# Nanobody substitutions against a ribonuclease P protein

The target is the ribonuclease P protein component from an unclassified Desulfotomaculum.

Target sequence: MSSCFRIIKKNREFRWVFRVGRSVSNSSLVLYIRRNKDSSEKRFGFSVGKKVGKAVVRNRVKRLLKEICRVNKEVFPCGNDYVIIARKSAALENYHTLLDKLFLLLKKNQGGRAAGKASLGKTSLGKT

Starting nanobody, numbered sequentially along the chain: EVQLVESGGGLVQAGGSLRLSCVASGIILGNNAMAWYRQPPGNERDWVATIVREYQFYADSVKGRFTVSRDNAKNTLYLQMNSLEPEDTATYYCWDKRRRIWGQGTLVTVSS

This is the structural model for those sequences.
């Protein structure tokens, strides 16, 4: 069990991920991914804005997303910062549904970054 | 009592294939989050693959060569290992993530 579960706290770090990271989304979630400096580390940020609902709802959604990532941290490749943004429809969704939607996003990102090719932005650049 | 029992390990030449099984007793695997880990001699346990419901995830070192699956009718988790390399030599463990239960392990030795 190598990397610990680390949380992004500073607003500056969120903005950096939003600016330079790549994103994938669905009806409930947006997942931003950015390469970080420490290839052995991974960090998670969670953003649940007022559009999702009242504070109780926002805290519940945030807690569910944190738990999903914490339990399944090994499936998120090291060397990245991950920011998960909840959209309005997440307000009514349970653990199982949020897990499905997040994992579909992670698979979509991994599919677009085939093994070795994600670090090979050159392959994508060479094909463009 | 809940038990996970791995089998299918053995000695195989590089380039060969093995299928590992993890049979659960005392529980029904169903859609449970399950994983395979491996421990090379003298090293820590390394993550190999995870299956959660219908989603499969793999460590980069095994992606494209290993496939995790399960057969709910047999209450069994599988790891199909193809194109084996000497670096794949390890004791392989199945892991029930929710219950935090390890199997006893099955040894895989890949000769060059």
């Amino acid at each position: 069990m190598s990397s610990c579960f680390r949380i992004i706290k500073k607003n500056r770090e969120f903005r950096w991920v939003f600016r330079v990271g790549r994103s994938v989304s669905n009806s409930s979630l947006v997942l931003y991914i950015r390469r970080n400096k420490d290839s052995s580390e991974k960090r998670f940020g969670f953003s649940v804005g007022k559009k999702v609902g009242k504070a109780v709802v926002r805290n519940r959604v945030k807690r569910l997303l944190k738990e999903i990532c914490r339990v399944n941290k090994e499936v998120f490749p090291c060397g990245n910062d991950y920011v998960i943004i909840a959209r309005k429809s997440a307000a009514l969704e349970n653990y199982h549904t949020l897990l499905d939607k997040l994992f579909l996003l992670l698979k979509k990102n991994q599919g677009g970054r085939a093994a070795g090719k994600a670090s090979l932005g050159k392959t994508s650049l060479g094909k463009t | 009592e809940v038990q996970l029992v791995e089998s299918g390990g053995g000695l195989v030449q590089a380039g060969g294939s093995l299928r590992l099984s993890c049979v659960a007793s005392g529980i029904i695997l169903g859609n449970n989050a399950m994983a395979w880990y491996r421990q090379p001699p003298g090293n820590e346990r390394d993550w190999v693959a995870t299956i959660v419901r219908e989603y499969q995830f793999y460590a980069d070192s095994v992606k494209g060569r290993f496939t995790v699956s399960r057969d709910n009718a047999k209450n069994t988790l599988y790891l199909q290992m193809n194109s084996l390399e000497p670096e794949d030599t390890a004791t392989y463990y199945c892991w029930d993530k929710r219950r935090r239960i390890w199997g006893q392990g099955t040894l895989v030795t890949v000769s060059s």

All structures here are predicted, and every binding outcome is computed from them rather than measured.

## Step 1: Ala33 to Met

Ala33, in the binder's CDR1, has no steady contact with the target and is changed to Met. The result is a predicted loss, so the starting sequence remains the working design. The variant cannot be placed reliably on the target, which leaves no contacts to explain the result.

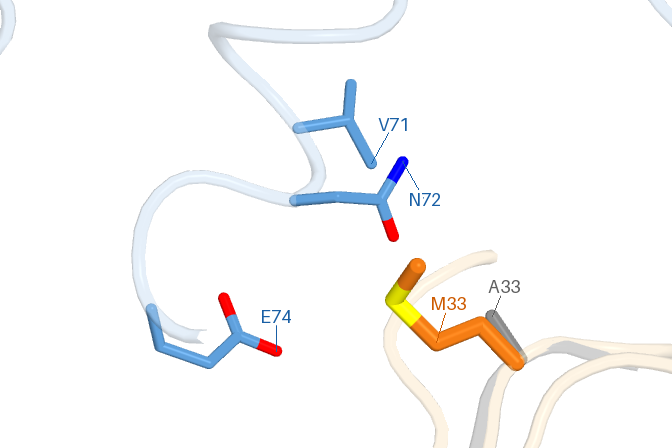
Ala33 to Met, overlaid on the earlier pose, with the old side chain gray, the new one orange and target Val71, Asn72 and Glu74 blue. Only one of the repeated predictions is pictured each time, with dashes for its possible hydrogen bonds; the description keeps to bonds found in a majority of the models.

## Step 2: Gln56 to Thr, Phe57 to Tyr and Lys97 to Tyr

In CDR2, the backbone of Gln56 hydrogen-bonds to target Lys107, and Phe57 lies against target Val75, Phe103, Leu106 and Lys107. In CDR3, Lys97 forms a salt bridge with target Glu74 and hydrogen-bonds to target Asn72 and the Val71 backbone.

With all three replaced, the modelled interface deteriorates sharply, and the set is discarded. No dependable pose emerges. A hydroxyl in a nonpolar patch or the loss of the lysine's charge could be responsible, but their effects cannot be separated.

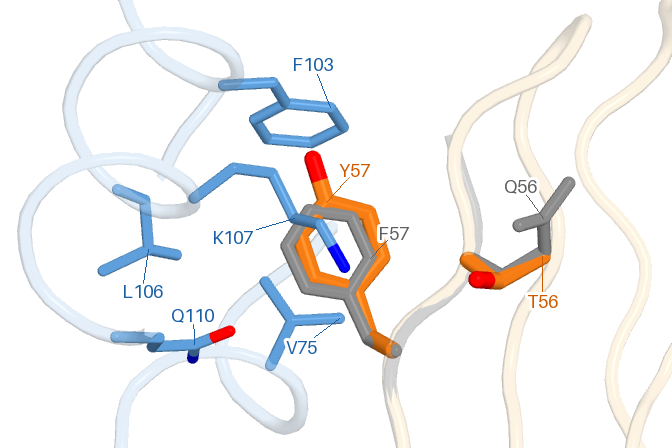
Phe57 to Tyr and Gln56 to Thr, overlaid on the earlier pose, with target Val75, Phe103, Leu106, Lys107 and Gln110.

## Step 3: Tyr55 to Arg

Tyr55 in CDR2 rests its ring on target Phe103 and Leu104. The predicted effect of Arg is strongly negative, and Tyr stays. The variant's position on the target is uncertain, but a flexible, charged chain is probably a poor substitute for a ring on these hydrophobic residues.

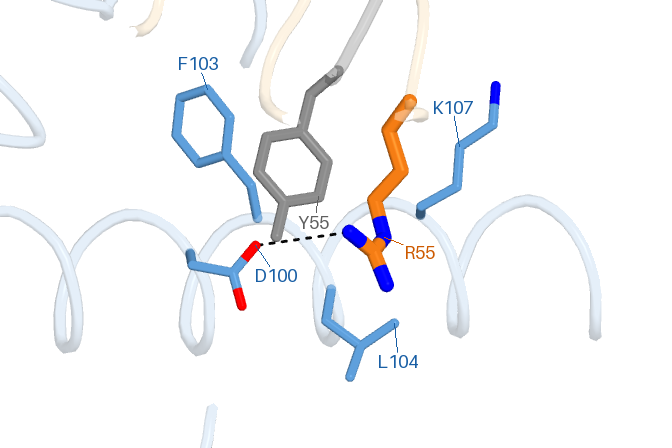
Tyr55 to Arg beside target Asp100, Phe103, Leu104 and Lys107.

## Step 4: Ala33 to Met, Val52 to Tyr and Arg98 to Trp

Val52 in CDR2 touches target Leu99 and Phe103, while Ala33 in CDR1 and Arg98 in CDR3 have no consistent partner. Together the substitutions bring a predicted gain, and this variant becomes the working design.

The pose shifts. Met33 meets target Asn72, Leu99 and Phe103, and Trp98 lies against target Tyr95, His96 and Leu99. Tyr52 keeps the valine's contacts and also reaches target Asp100, to which it hydrogen-bonds. The new side chains plausibly bury more of the surface around target Leu99, though none can be credited individually. Met33 alone is unfavorable in step 1, so it either depends on its new neighbors or is carried by them.

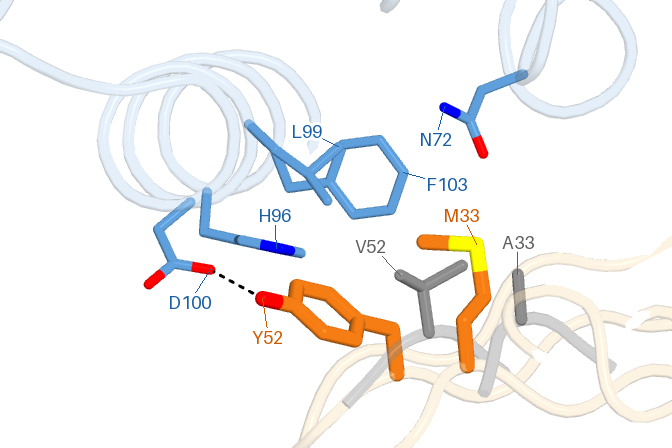
Val52 to Tyr and Ala33 to Met with target Asn72, His96, Leu99, Asp100 and Phe103.

## Step 5: Tyr55 to Arg

In the shifted pose, binder Tyr55 contacts target Phe103, Leu104 and Lys107. Changing it to Arg in this background gives a predicted loss and is not carried forward.

Arg55 reaches the same residues and adds a salt bridge to target Asp100, while binder Lys97 loses its hydrogen bond to target Asn72. The extra charge pair apparently fails to make up for that bond and the aromatic ring.

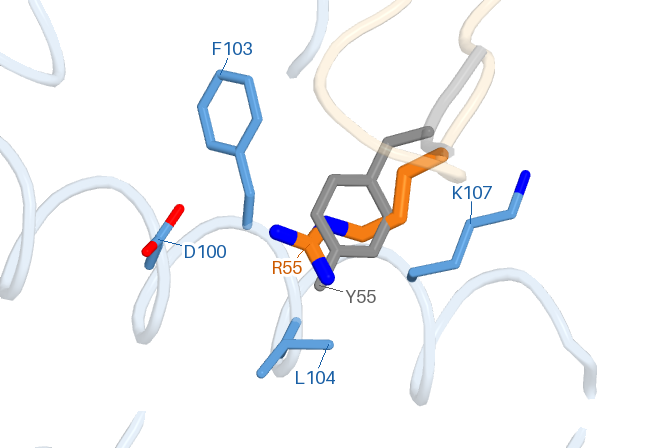
Tyr55 to Arg with target Asp100, Phe103, Leu104 and Lys107.

## Step 6: Thr50 to Ser

Thr50 in CDR2 sits against target Val75, and Ser removes its methyl group. The modelled interface deteriorates, so Thr is retained.

Ser50 only grazes target Glu74 and Val75, and binder Met33 loses touch with target Asn72 and Leu99. The methyl probably fills a small space and helps support the packing nearby.

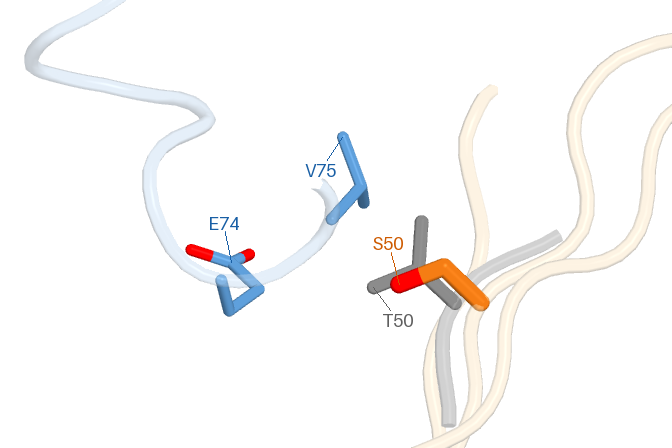
Thr50 to Ser next to target Glu74 and Val75.

## Step 7: Phe57 to Glu

Binder Phe57 covers a patch formed by target Val75, Phe103 and Leu106. Glu here produces a large predicted loss, and the working design is unchanged. The variant has no trustworthy placement. A likely cause is that a carboxylate would have to shed water against a nonpolar surface that offers little in return.

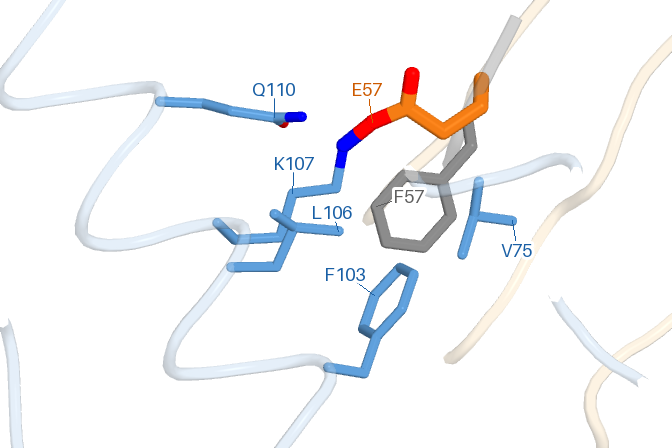
Phe57 to Glu with target Val75, Phe103, Leu106, Lys107 and Gln110.

## Step 8: Tyr52 to Lys

Binder Tyr52 lies across target Leu99, Asp100 and Phe103 and hydrogen-bonds to the aspartate. With Lys, the predicted effect is strongly negative, and Tyr is kept.

Lys52 still touches target Leu99 and Phe103 and forms a salt bridge with Asp100, but binder Lys97 no longer hydrogen-bonds to target Asn72. A slender chain seems unable to replace a broad ring here, even when its charge finds a partner.

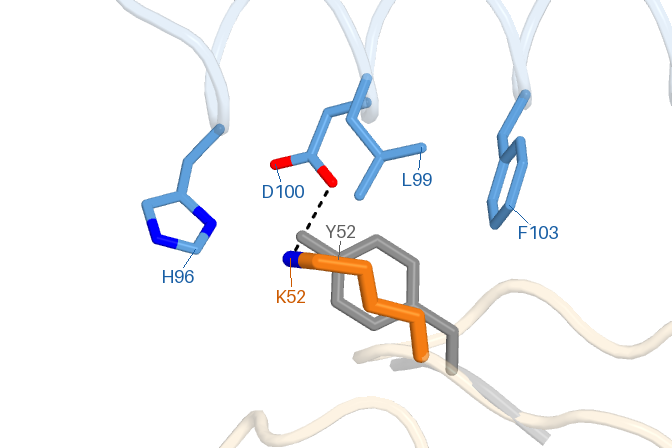
Tyr52 to Lys near target His96, Leu99, Asp100 and Phe103.

## Step 9: Tyr52 to Thr

The same tyrosine, spanning target Leu99, Asp100 and Phe103, is changed to the much shorter Thr. A large predicted loss follows, and the substitution is dropped.

Thr52 contacts only target Phe103. It still has a hydroxyl, but presumably lacks the reach to bond with target Asp100 or cover Leu99.

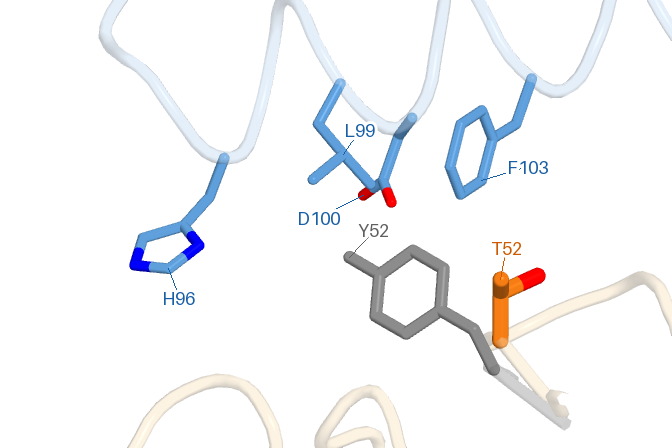
Tyr52 to Thr near target His96, Leu99, Asp100 and Phe103.

## Step 10: Thr50 to Trp, Arg53 to His and Lys97 to Met

In CDR2, Thr50 touches target Val75, and Arg53 lies against target Asp100 in a salt bridge. Binder Lys97 contacts target Val71 and hydrogen-bonds to its backbone and to target Asn72. The modelled interface deteriorates greatly, and none of the substitutions is kept.

The nanobody adopts a different pose, with Trp50 on target Phe103 and Lys107, Met97 on target Leu99 and Phe103, and His53 without a stable partner. Adding bulk while removing polar anchors may undo the earlier arrangement, though no single change can be blamed.

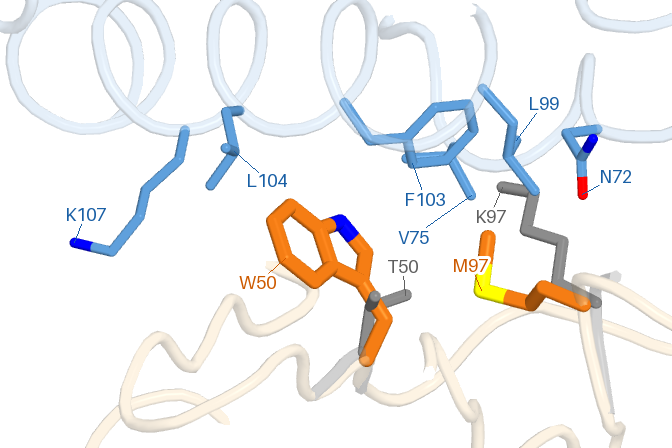
Lys97 to Met and Thr50 to Trp, with the old binder overlaid on the new pose, beside target Asn72, Val75, Leu99, Phe103, Leu104 and Lys107.

## Step 11: Arg53 to Lys

Binder Arg53, which rests on target Asp100 and pairs with its charge, is exchanged for Lys. The predicted effect is positive, and Lys53 joins the working design.

The salt bridge persists and no new contact appears. The smaller charged group may fit more easily, but the contacts do not explain the gain.

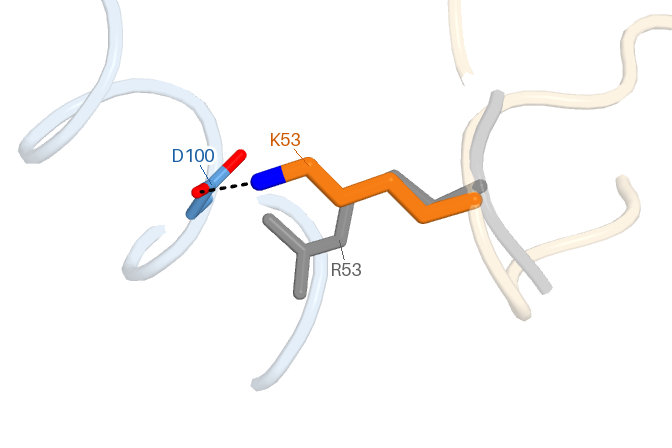
Arg53 to Lys beside target Asp100.

## Step 12: Tyr55 to Phe

Binder Tyr55 lies on target Phe103, Leu104 and Lys107, and Phe removes only its hydroxyl. The modelled interface improves, so Phe55 is carried forward.

The ring keeps the same partners, and binder Phe57 gains contact with target Lys107. Taken with the Arg results, this suggests that the site prefers a nonpolar ring and has little use for a polar tip.

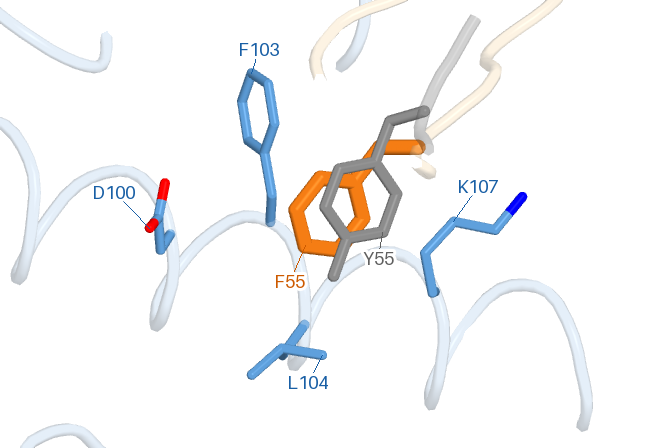
Tyr55 to Phe with target Asp100, Phe103, Leu104 and Lys107.

## Step 13: Gln56 to Glu

Binder Gln56 hydrogen-bonds through its backbone to target Lys107. With Glu the prediction is essentially unchanged, and the working design keeps Gln. Glu56 makes the same bond, which probably explains the tolerance, since a main-chain interaction need not depend on the side chain.

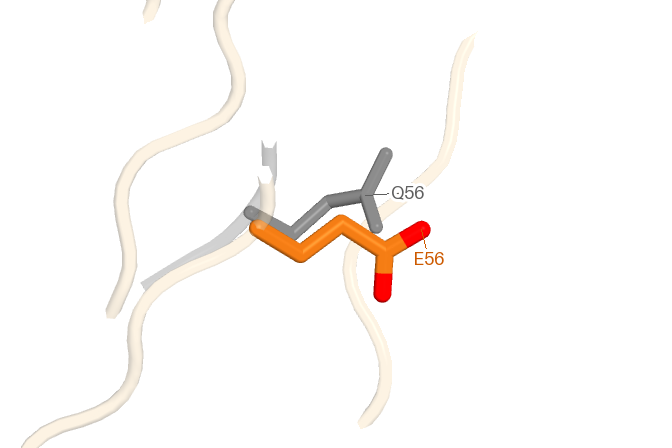
Gln56 to Glu, with no target residue near enough to be drawn.

## Step 14: Lys53 to Asn, Phe55 to Tyr and Phe57 to Leu

Binder Lys53 pairs with target Asp100, and Phe55 contacts target Phe103, Leu104 and Lys107. Binder Phe57 now touches target Val75, Phe103, Leu106, Lys107 and Gln110. The combination yields a predicted loss and is set aside.

Tyr55 and Leu57 keep their predecessors' partners, while Asn53 trades the salt bridge for a hydrogen bond. The backbone bond to target Lys107 passes from binder Gln56 to Glu54. Target Gln110 gains a bond to the backbone of binder Tyr58 and a contact with binder Lys63, and binder Met33 leaves target Asn72. Reversing step 12 probably contributes, as may the lost charge and smaller leucine, but the shares are unknown.

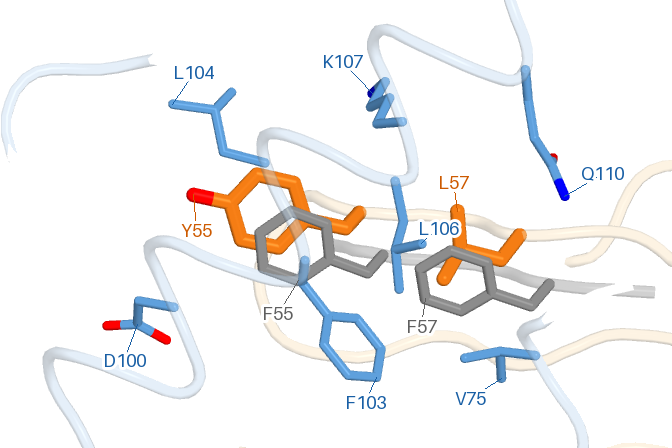
Phe57 to Leu and Phe55 to Tyr with target Val75, Asp100, Phe103, Leu104, Leu106, Lys107 and Gln110.

## Step 15: Phe57 to Met

Binder Phe57, set among target Val75, Phe103, Leu106, Lys107 and Gln110, is changed to Met. The predicted effect is negative, and Phe remains.

Met57 keeps target Val75, Leu106 and Gln110 but loses Phe103 and Lys107, and the backbone bond from binder Gln56 disappears. Hydrophobic character alone seems insufficient, and the ring's width probably lets it span the whole patch.

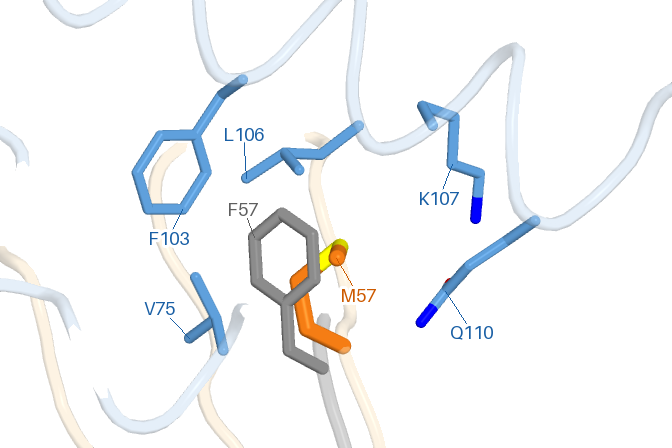
Phe57 to Met with target Val75, Phe103, Leu106, Lys107 and Gln110.

## Step 16: Tyr52 to Leu

Binder Tyr52 touches target Leu99 and Phe103 and hydrogen-bonds to Asp100. With Leu the modelled interface deteriorates, so Tyr stays.

Leu52 preserves the nonpolar contacts but cannot make the hydrogen bond. Alongside Lys and Thr, it suggests that this position benefits from both hydrophobic bulk and a hydroxyl with long reach.

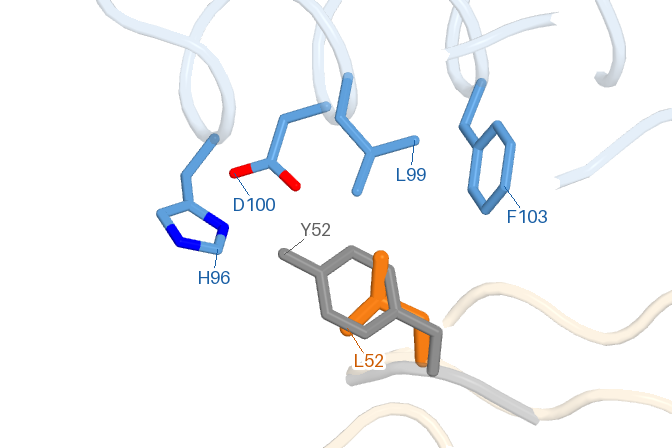
Tyr52 to Leu near target His96, Leu99, Asp100 and Phe103.

## Step 17: Gln56 to Thr

Binder Gln56, linked by its backbone to target Lys107, is changed to the branched Thr. The predicted effect is about neutral, and Gln is retained. Thr56 keeps the bond, while binder Phe57 loses contact with target Gln110 at no evident cost. As with Glu, the main chain appears to be what matters.

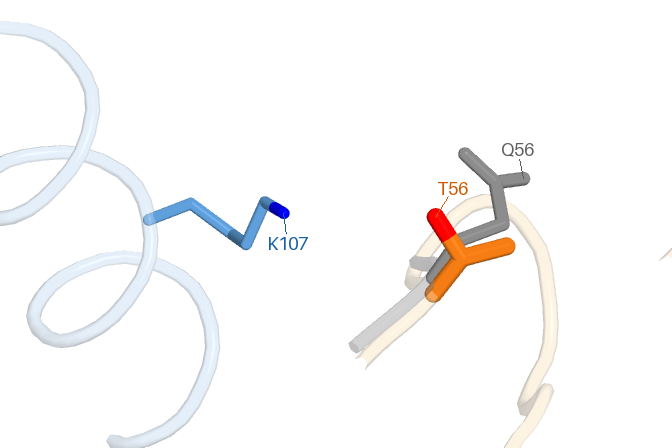
Gln56 to Thr beside target Lys107.

## The final design

The best design is the one reached in step 12, a large predicted gain over the start, with a confidently modelled interface. It carries Ala33 to Met, Val52 to Tyr, Arg53 to Lys, Tyr55 to Phe and Arg98 to Trp.

Final sequence: EVQLVESGGGLVQAGGSLRLSCVASGIILGNNMMAWYRQPPGNERDWVATIYKEFQFYADSVKGRFTVSRDNAKNTLYLQMNSLEPEDTATYYCWDKWRRIWGQGTLVTVSS

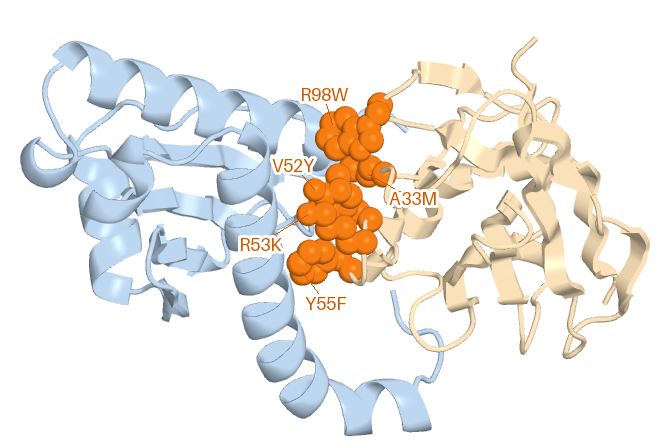
The final complex, with the target pale blue, the binder pale orange and side chains that differ from the start as orange spheres.

## What this target wants from a binder

The predictions favor aromatic CDR2 side chains over the helical, hydrophobic surface of target Val75, Leu99, Phe103, Leu104 and Leu106. Of the residues tried, Phe suits binder positions 55 and 57, and Tyr suits 52, where it also bonds to target Asp100. Binder Met33 and Trp98 extend the coverage, though their support comes only as a set with Tyr52.

Around this core, the favored design pairs binder Lys53 with target Asp100 and binder Lys97 with target Glu74 and the Val71 backbone. In the framework, Trp47 rests on target Glu74 and Val75, and Asp46 bonds to the backbone of target Met1. Binder position 56 works through its backbone and tolerates Gln, Glu or Thr, while Thr is preferred to Ser at 50.

The predictions disfavor charged side chains at binder positions 52, 55 and 57, even where a salt bridge forms. They also disfavor giving up the rings at 52 and 57 for smaller or more flexible side chains.